The target was the rRNA small subunit methyltransferase F RNA-binding PUA-like domain-containing protein from bacteria.

Target sequence: MNEIEIFLSSLEERFGIQRECFHKYHLFSRSNDIWCVTKEASDVEFKHVIRRGIRIARVFPHSVRPTTNAIQIFGHLVSKNSLELDEKATRLFLAGKTVDVKPLAGITDGFVVAFYKHYALGVGLLKGSKLKSQVPRSRRVLDSKEIVNHRIEN

Starting minibinder sequence: SKRERARELLRARVRRAAEVLKEQLSEDSLRRYLRKAARNLAKKYGLGDDEADREMEEILREVLA

This is the structural model for those sequences.
């Protein structure tokens, strides 16, 4: 599908996530949203049972915006257009606030992925020195630090 | 030092990707992925491609051991 190819190419070009990491998934698009489901869930026996996928991105003519779900699954595979935040900025970012950042070479305005150390936090919108958090309201101020630390420790 | 911190960040990011992908990709495909990812990350931290390749190969050996 044209939208799937645009998604795969844009994700690799913008974020360095290479397309082979999706080979175990069935990808489909609906109204410029990209969804994924594992290939096991889409076998012939389950065709009458609609398996809900996970929405992983929105595609625009010149950009791709990953969802928070996509970052939880694939964020550690990002190698381009990512920003490391210190502890204070991380707390603000997870609270859904805009943080001040210093520009780094090789990072351009648009959607970027925020990291704390090597842990992917979520998507932000970078404009100049301002990083606007895109963490959804339903995920803000939840014990995100505790949840992240629990997963990292395991 | 700034260079040592950059290397630590690079190694941590590359190791995390390797741990996730080692169950999904053949060793050759994993190496190709990690080389490109490590070189991308090295550019951000001001490290060279040779340095990125060396760190990636060491991490790959450790993860697949």
């Amino acid at each position: 599908m044209n939208e799937i190819e645009i998604f795969l190419s844009s994700l690799e070009e913008r974020f360095g996530i290479q397309r082979e990491c999706f080979h175990k998934y069935h990808l489909f698009s609906r109204s410029n949203d990209i969804w994924c489901v594992t290939k096991e869930a889409s076998d012939v026996e389950f065709k009458h049972v609609i398996r809900r996928g996970i929405r992983i991105a929105r595609v625009f003519p010149h950009s791709v915006r990953p969802t928070t779900n996509a970052i939880q699954i694939f964020g550690h595979l990002v190698s381009k257009n990512s920003l490391e935040l210190d502890e204070k900025a991380t707390r603000l970012f997870l609270a859904g606030k805009t943080v001040d950042v210093k520009p780094l070479a090789g990072i351009t305005d648009g959607f970027v992925v925020a990291f704390y150390k090597h842990y992917a936090l979520g998507v932000g919108l970078l404009k100049g020195s301002k990083l606007k958090s895109q963490v959804p309201r339903s995920r803000r101020v939840l014990d995100s630090k505790e949840i992240v630390n629990h997963r990292i420790e395991n | 030092s700034k260079r040592e911190r950059a290397r630590e960040l690079l190694r941590a990011r590359v190791r995390r990707a390797a741990e996730v992908l080692k169950e999904q990709l053949s060793e050759d495909s994993l190496r190709r992925y990690l080389r490109k990812a490590a070189r991308n990350l090295a550019k951000k931290y001001g490290l060279g491609d040779d340095e990125a390749d060396r760190e990636m190969e060491e991490i790959l050996r450790e993860v697949l051991a």

All structures and binding effects described here were computed, and none was measured.

The first step made the substitution A17Y in the binder, and predicted affinity fell far below that of the reference, the best design so far and the parent of each variant. Ala17, in the first helix, had only grazed the target's His76 and Leu77. The variant had no reliable pose, so a lack of room for tyrosine could only be inferred.

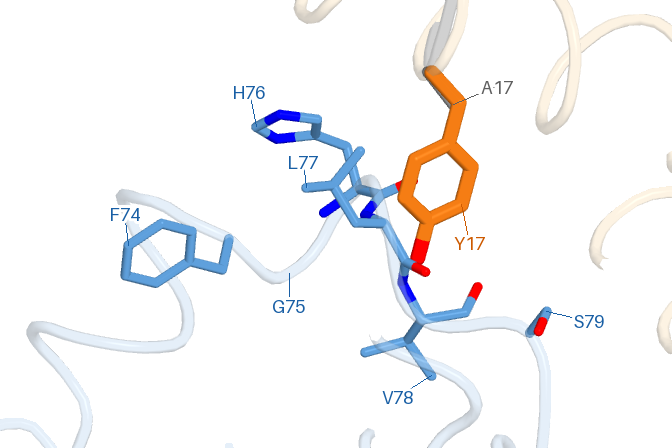
A17Y overlaid on the reference pose near His76 and Leu77, with the old side chain gray, the new one orange and target residues blue. Only one of the repeated predictions is pictured each time, with dashes for its possible hydrogen bonds; some don't hold up in repeat predictions, and the text doesn't count them.

With Y33F in its second helix, the design was predicted to bind less well than the reference. Tyr33 had hydrogen-bonded to the target's Gln18 and to the backbone of Leu77. Phenylalanine packed against both residues and Cys21 but formed no hydrogen bonds, suggesting that the ring alone could not replace the ring with its hydroxyl.

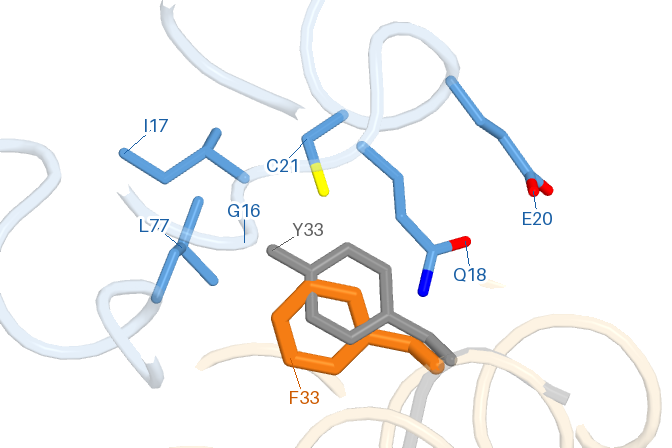
Y33F with target residues Gln18, Cys21 and Leu77.

For the Y33T variant, modelled binding deteriorated greatly. Threonine also carries a hydroxyl, but it merely rested against the target's Gln18. Its short side chain probably could neither fill the site nor reach the backbone groups that tyrosine had engaged.

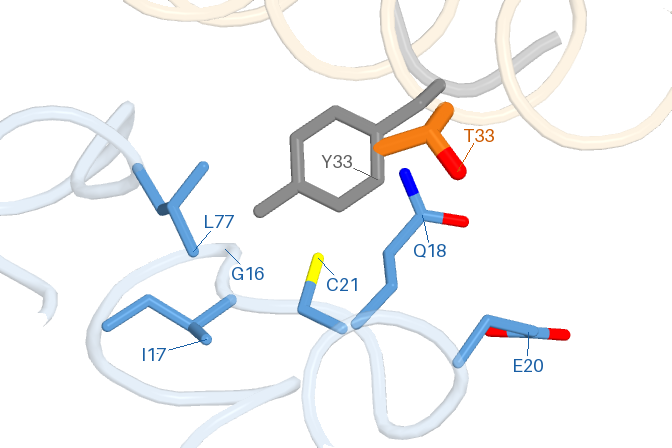
Y33T with target residues Gln18, Cys21 and Leu77.

As a result of L41F, much of the predicted affinity was lost. Leu41, farther along the second helix, had lain against the target's Ser79. No dependable pose emerged with phenylalanine, whose rigid ring may have been too large for the space.

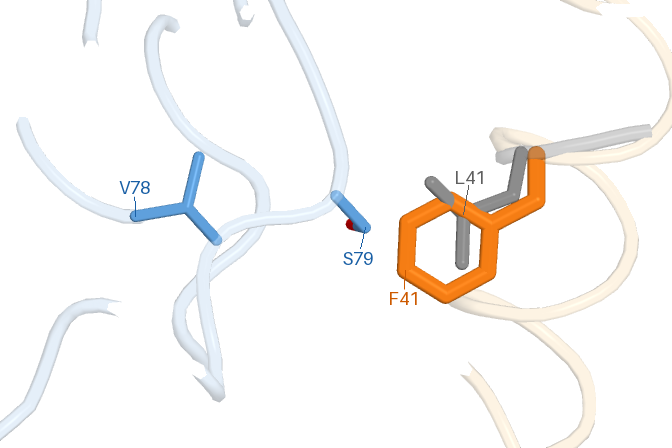
L41F with target residues Val78 and Ser79.

The next step, V20N, left computed affinity essentially flat, and the reference was retained. Asparagine sat against the target's His76 as valine had, although the binder's Lys44 lost touch with target Leu104. This first-helix position apparently tolerated a small polar side chain as well as a small nonpolar one.

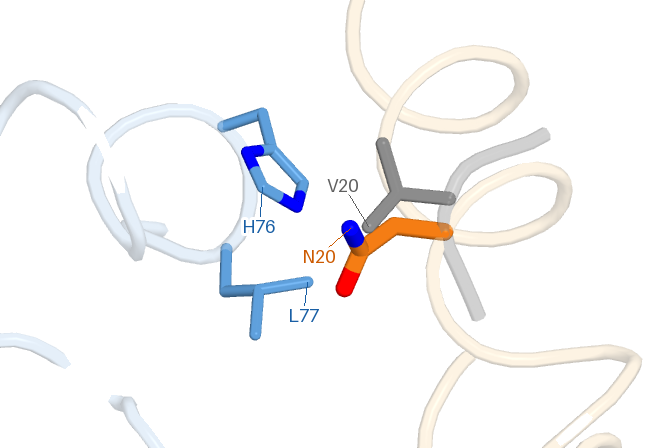
V20N with target residues His76 and Leu77.

R13Y gave what was predicted to be a far poorer binder. From the first helix, Arg13 had formed hydrogen bonds to the target's Ser82 and Val78 backbone, a salt bridge to Glu84, and packing contacts with Phe115 and His118. Tyrosine lay instead along His76 to Ser79 and bonded to the Leu77 backbone, which the binder's Tyr33 released. These contacts were presumably a poor exchange for arginine's long, branching network.

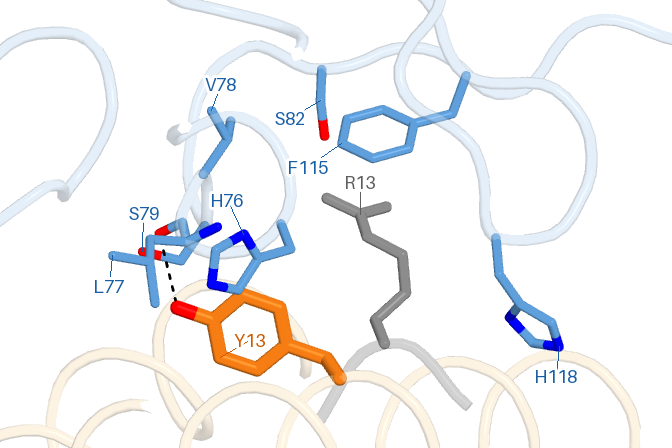
R13Y with target residues His76 to Ser79, Ser82, Phe115 and His118.

For A37V, binding was expected to weaken sharply. Ala37, in the second helix, had lightly brushed the target's Gln18 and Ser79. Valine pressed on Ser79, while the binder lost the bond from Tyr33 to target Leu77 and the contact of Lys44 with target Leu104. These changes did not clearly explain so large a drop, though valine's branching next to the backbone may have suited this helical site badly.

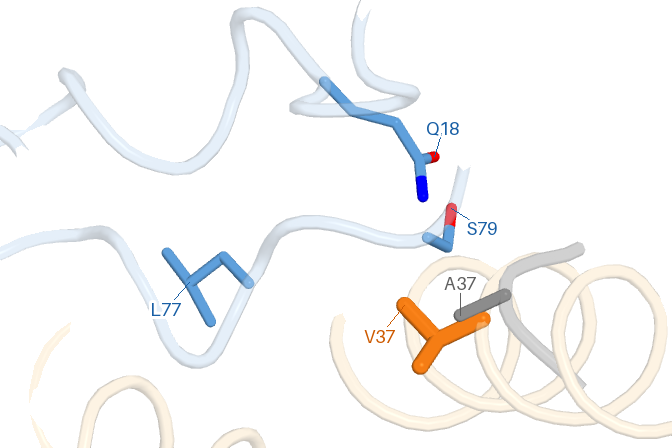
A37V with target residues Gln18, Leu77 and Ser79.

R13K brought a large loss of predicted affinity, and the variant could not be placed on the target with confidence. Lysine preserved the positive charge, so charge alone seemed insufficient. Arginine's flat guanidinium group reaches farther and can donate hydrogen bonds in several directions, as it had toward the target's Val78 and Ser82.

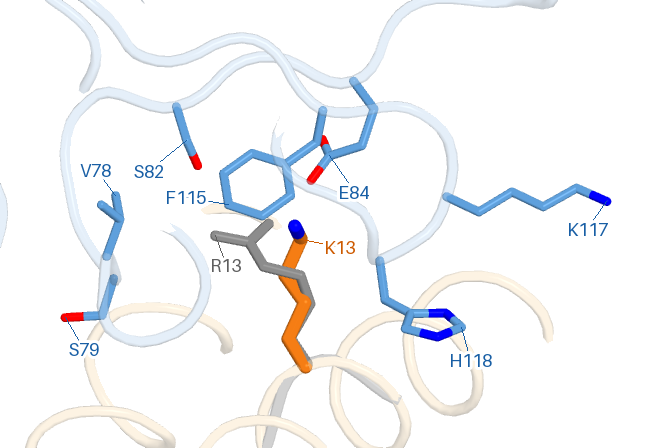
R13K overlaid on the reference pose near target residues Val78, Ser82, Glu84 and Phe115.

After L25I, in the loop between the binder's helices, computed affinity went down. Leucine had skimmed the target's Glu20 and His23, whereas isoleucine packed against His23. The binder's Tyr33 gained contact with target Cys21 but lost its hydrogen bonds with Gln18, suggesting that a change in the loop could unsettle the neighboring helix.

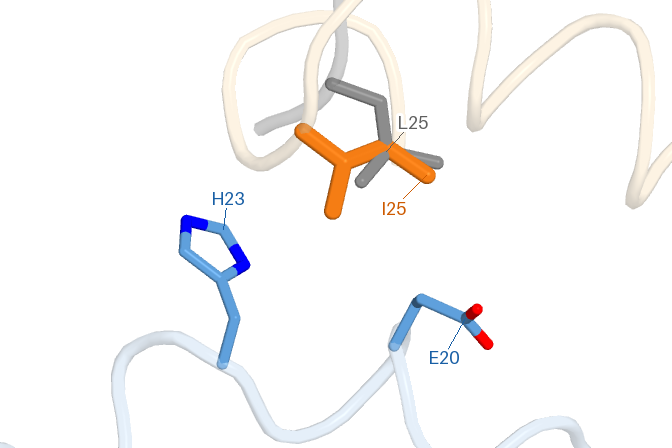
L25I with target residues Glu20 and His23.

With K36M, the design was modelled as a much weaker binder than the reference. Lys36, in the second helix, had formed a salt bridge with the target's Glu12 and leaned on Gln18. Methionine touched Gly16 and Gln18 but had no charge to offer Glu12. The binder's Tyr33 again lost its bonds with Gln18, and both losses probably contributed.

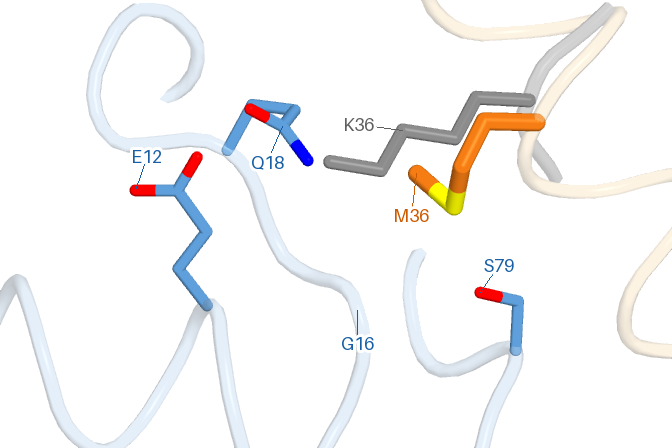
K36M with target residues Glu12, Gly16 and Gln18.

For the A37N variant, predicted binding persisted about unchanged, so the reference stood. Asparagine made only glancing contact with the target's Gln18, Leu77 and Ser79. The binder's Tyr33 and Lys44 lost the same contacts as with valine, which made those losses an unlikely explanation for valine's result.

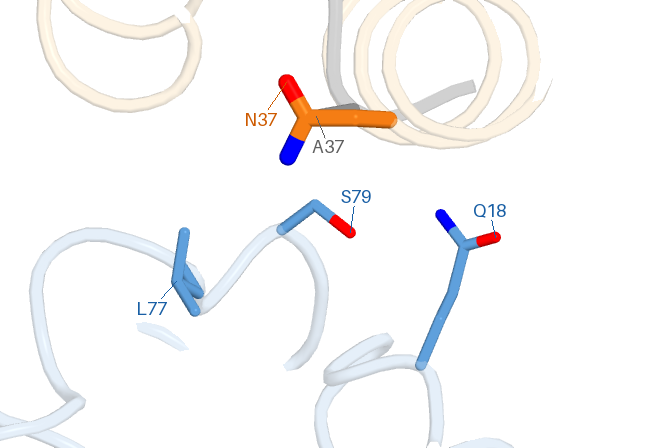
A37N with target residues Gln18, Leu77 and Ser79.

As a result of A37F, predicted affinity was gained, and this variant became the reference. Phenylalanine packed against the target's Leu77 and Ser79, where alanine had offered little surface. The binder's Arg13 acquired a hydrogen bond to the target's His76 backbone while giving up Ser82 and Glu84, and Tyr33 released the Leu77 backbone. The new nonpolar packing apparently outweighed these losses, showing that the model had room for a large side chain of suitable shape.

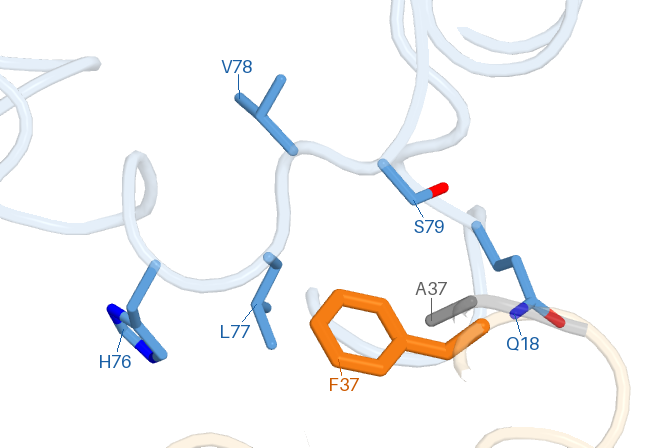
A37F with target residues Gln18, Leu77 and Ser79.

L41S, made with Phe37 now in place, lowered computed affinity. Serine scarcely reached the target's Ser79, and the binder's Arg13 and Lys44 lost their hydrogen bonds to the target backbone at His76 and Ser82, respectively. Together with the phenylalanine result, this suggested that position 41 preferred a medium-sized nonpolar residue.

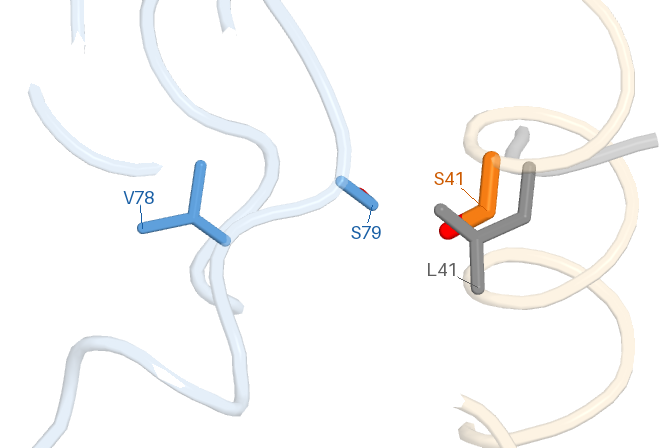
L41S with target residues Val78 and Ser79.

L25Y yielded a design expected to bind less well than the reference. Leu25 now packed against the target's Glu20, and tyrosine kept that contact while adding a hydrogen bond to the Cys21 backbone. The binder's Tyr33, however, regained its bond to target Leu77 at the expense of those with Gln18 and its contact with Glu20. As with isoleucine, a local gain seemed to be paid for at Gln18.

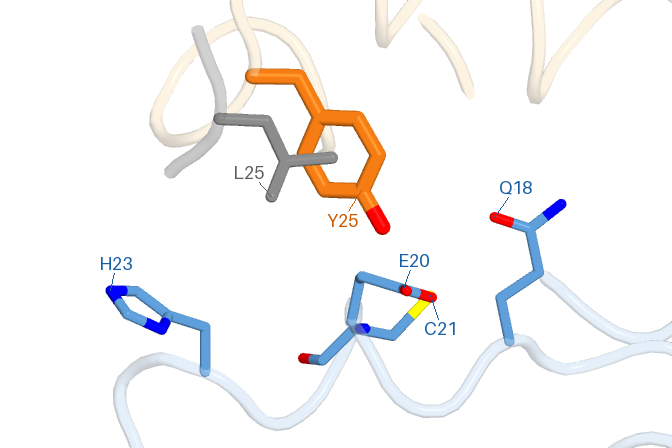
L25Y with target residues Gln18, Glu20 and Cys21.

For R16A, modelled binding stayed roughly the same, and the substitution was not carried forward. Arg16, in the first helix, had rested on the target's His76, which alanine hardly reached. Meanwhile, the backbone at binder Glu23 and Gln24 formed hydrogen bonds with target Lys24 and His23, respectively. Either the arginine contributed little or these bonds compensated for its removal.

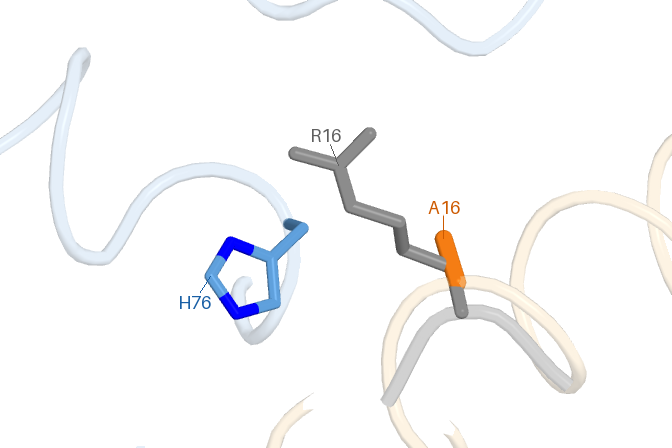
R16A with target residue His76.

Y33L led to a loss of predicted affinity. Leucine retained a backbone hydrogen bond and packing with the target's Gln18, but lacked tyrosine's side-chain bond and its contacts with Glu20 and Cys21. The salt bridge between binder Lys36 and target Glu12 also disappeared. Tyrosine's combination of ring and hydroxyl again appeared to matter.

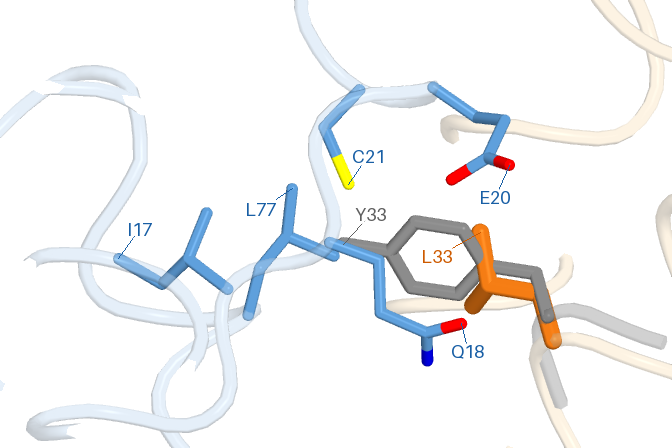
Y33L with target residues Gln18, Glu20 and Cys21.

With V20F, computed affinity went up, and the variant became the reference. Valine had contacted only the target's His76, whereas phenylalanine spread across Phe74, His76 and Leu77. Since asparagine had changed little, the gain probably came from the ring's greater reach over this largely nonpolar patch.

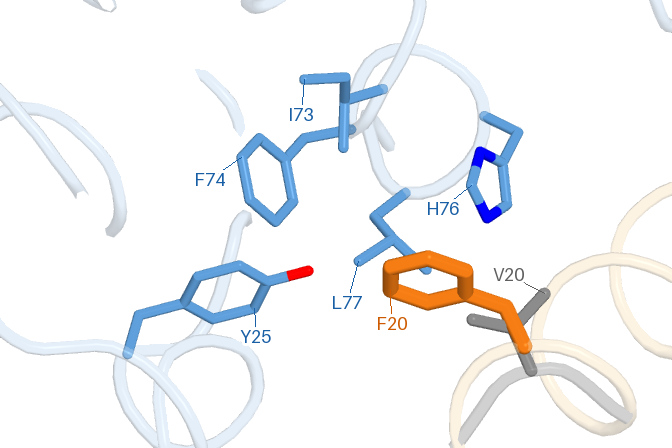
V20F with target residues Phe74, His76 and Leu77.

The best design therefore carried V20F/A37F. It had a confidently modelled interface and was predicted to bind far better than the starting design.

Final sequence: SKRERARELLRARVRRAAEFLKEQLSEDSLRRYLRKFARNLAKKYGLGDDEADREMEEILREVLA

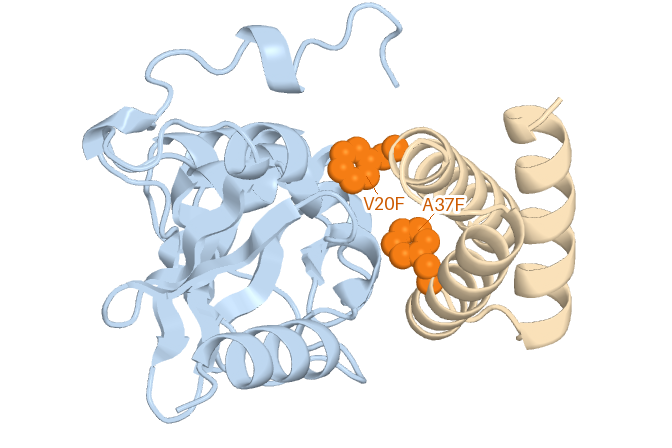
The final complex, with the target pale blue, the binder pale orange and the V20F/A37F side chains as orange spheres.

Overall, the predictions favored aromatic packing on the target's stretch from Phe74 to Ser79, supplied by binder Phe20 and Phe37, which both contacted Leu77. Around this patch they favored specific polar groups on the binder: arginine at 13 for the target backbone at His76 and Val78, tyrosine at 33 for Gln18, and lysine at 36 for Glu12. Leucine was preferred at 41, against target Ser79, and at 25, where both replacements disturbed the bonds to Gln18. Position 16 tolerated alanine. The binder's Asn40, Lys44 and Tyr45 hydrogen-bonded to the target's Ser79, Ser82 and Glu84, respectively, but were never varied.

The predictions argued against large rings at binder positions 17 and 41, serine at 41, valine at 37, and even conservative replacements at 13 and 33. Added bulk was favored where it reached the surface around the target's Leu77 while leaving the binder's Arg13, Tyr33 and Lys36 engaged.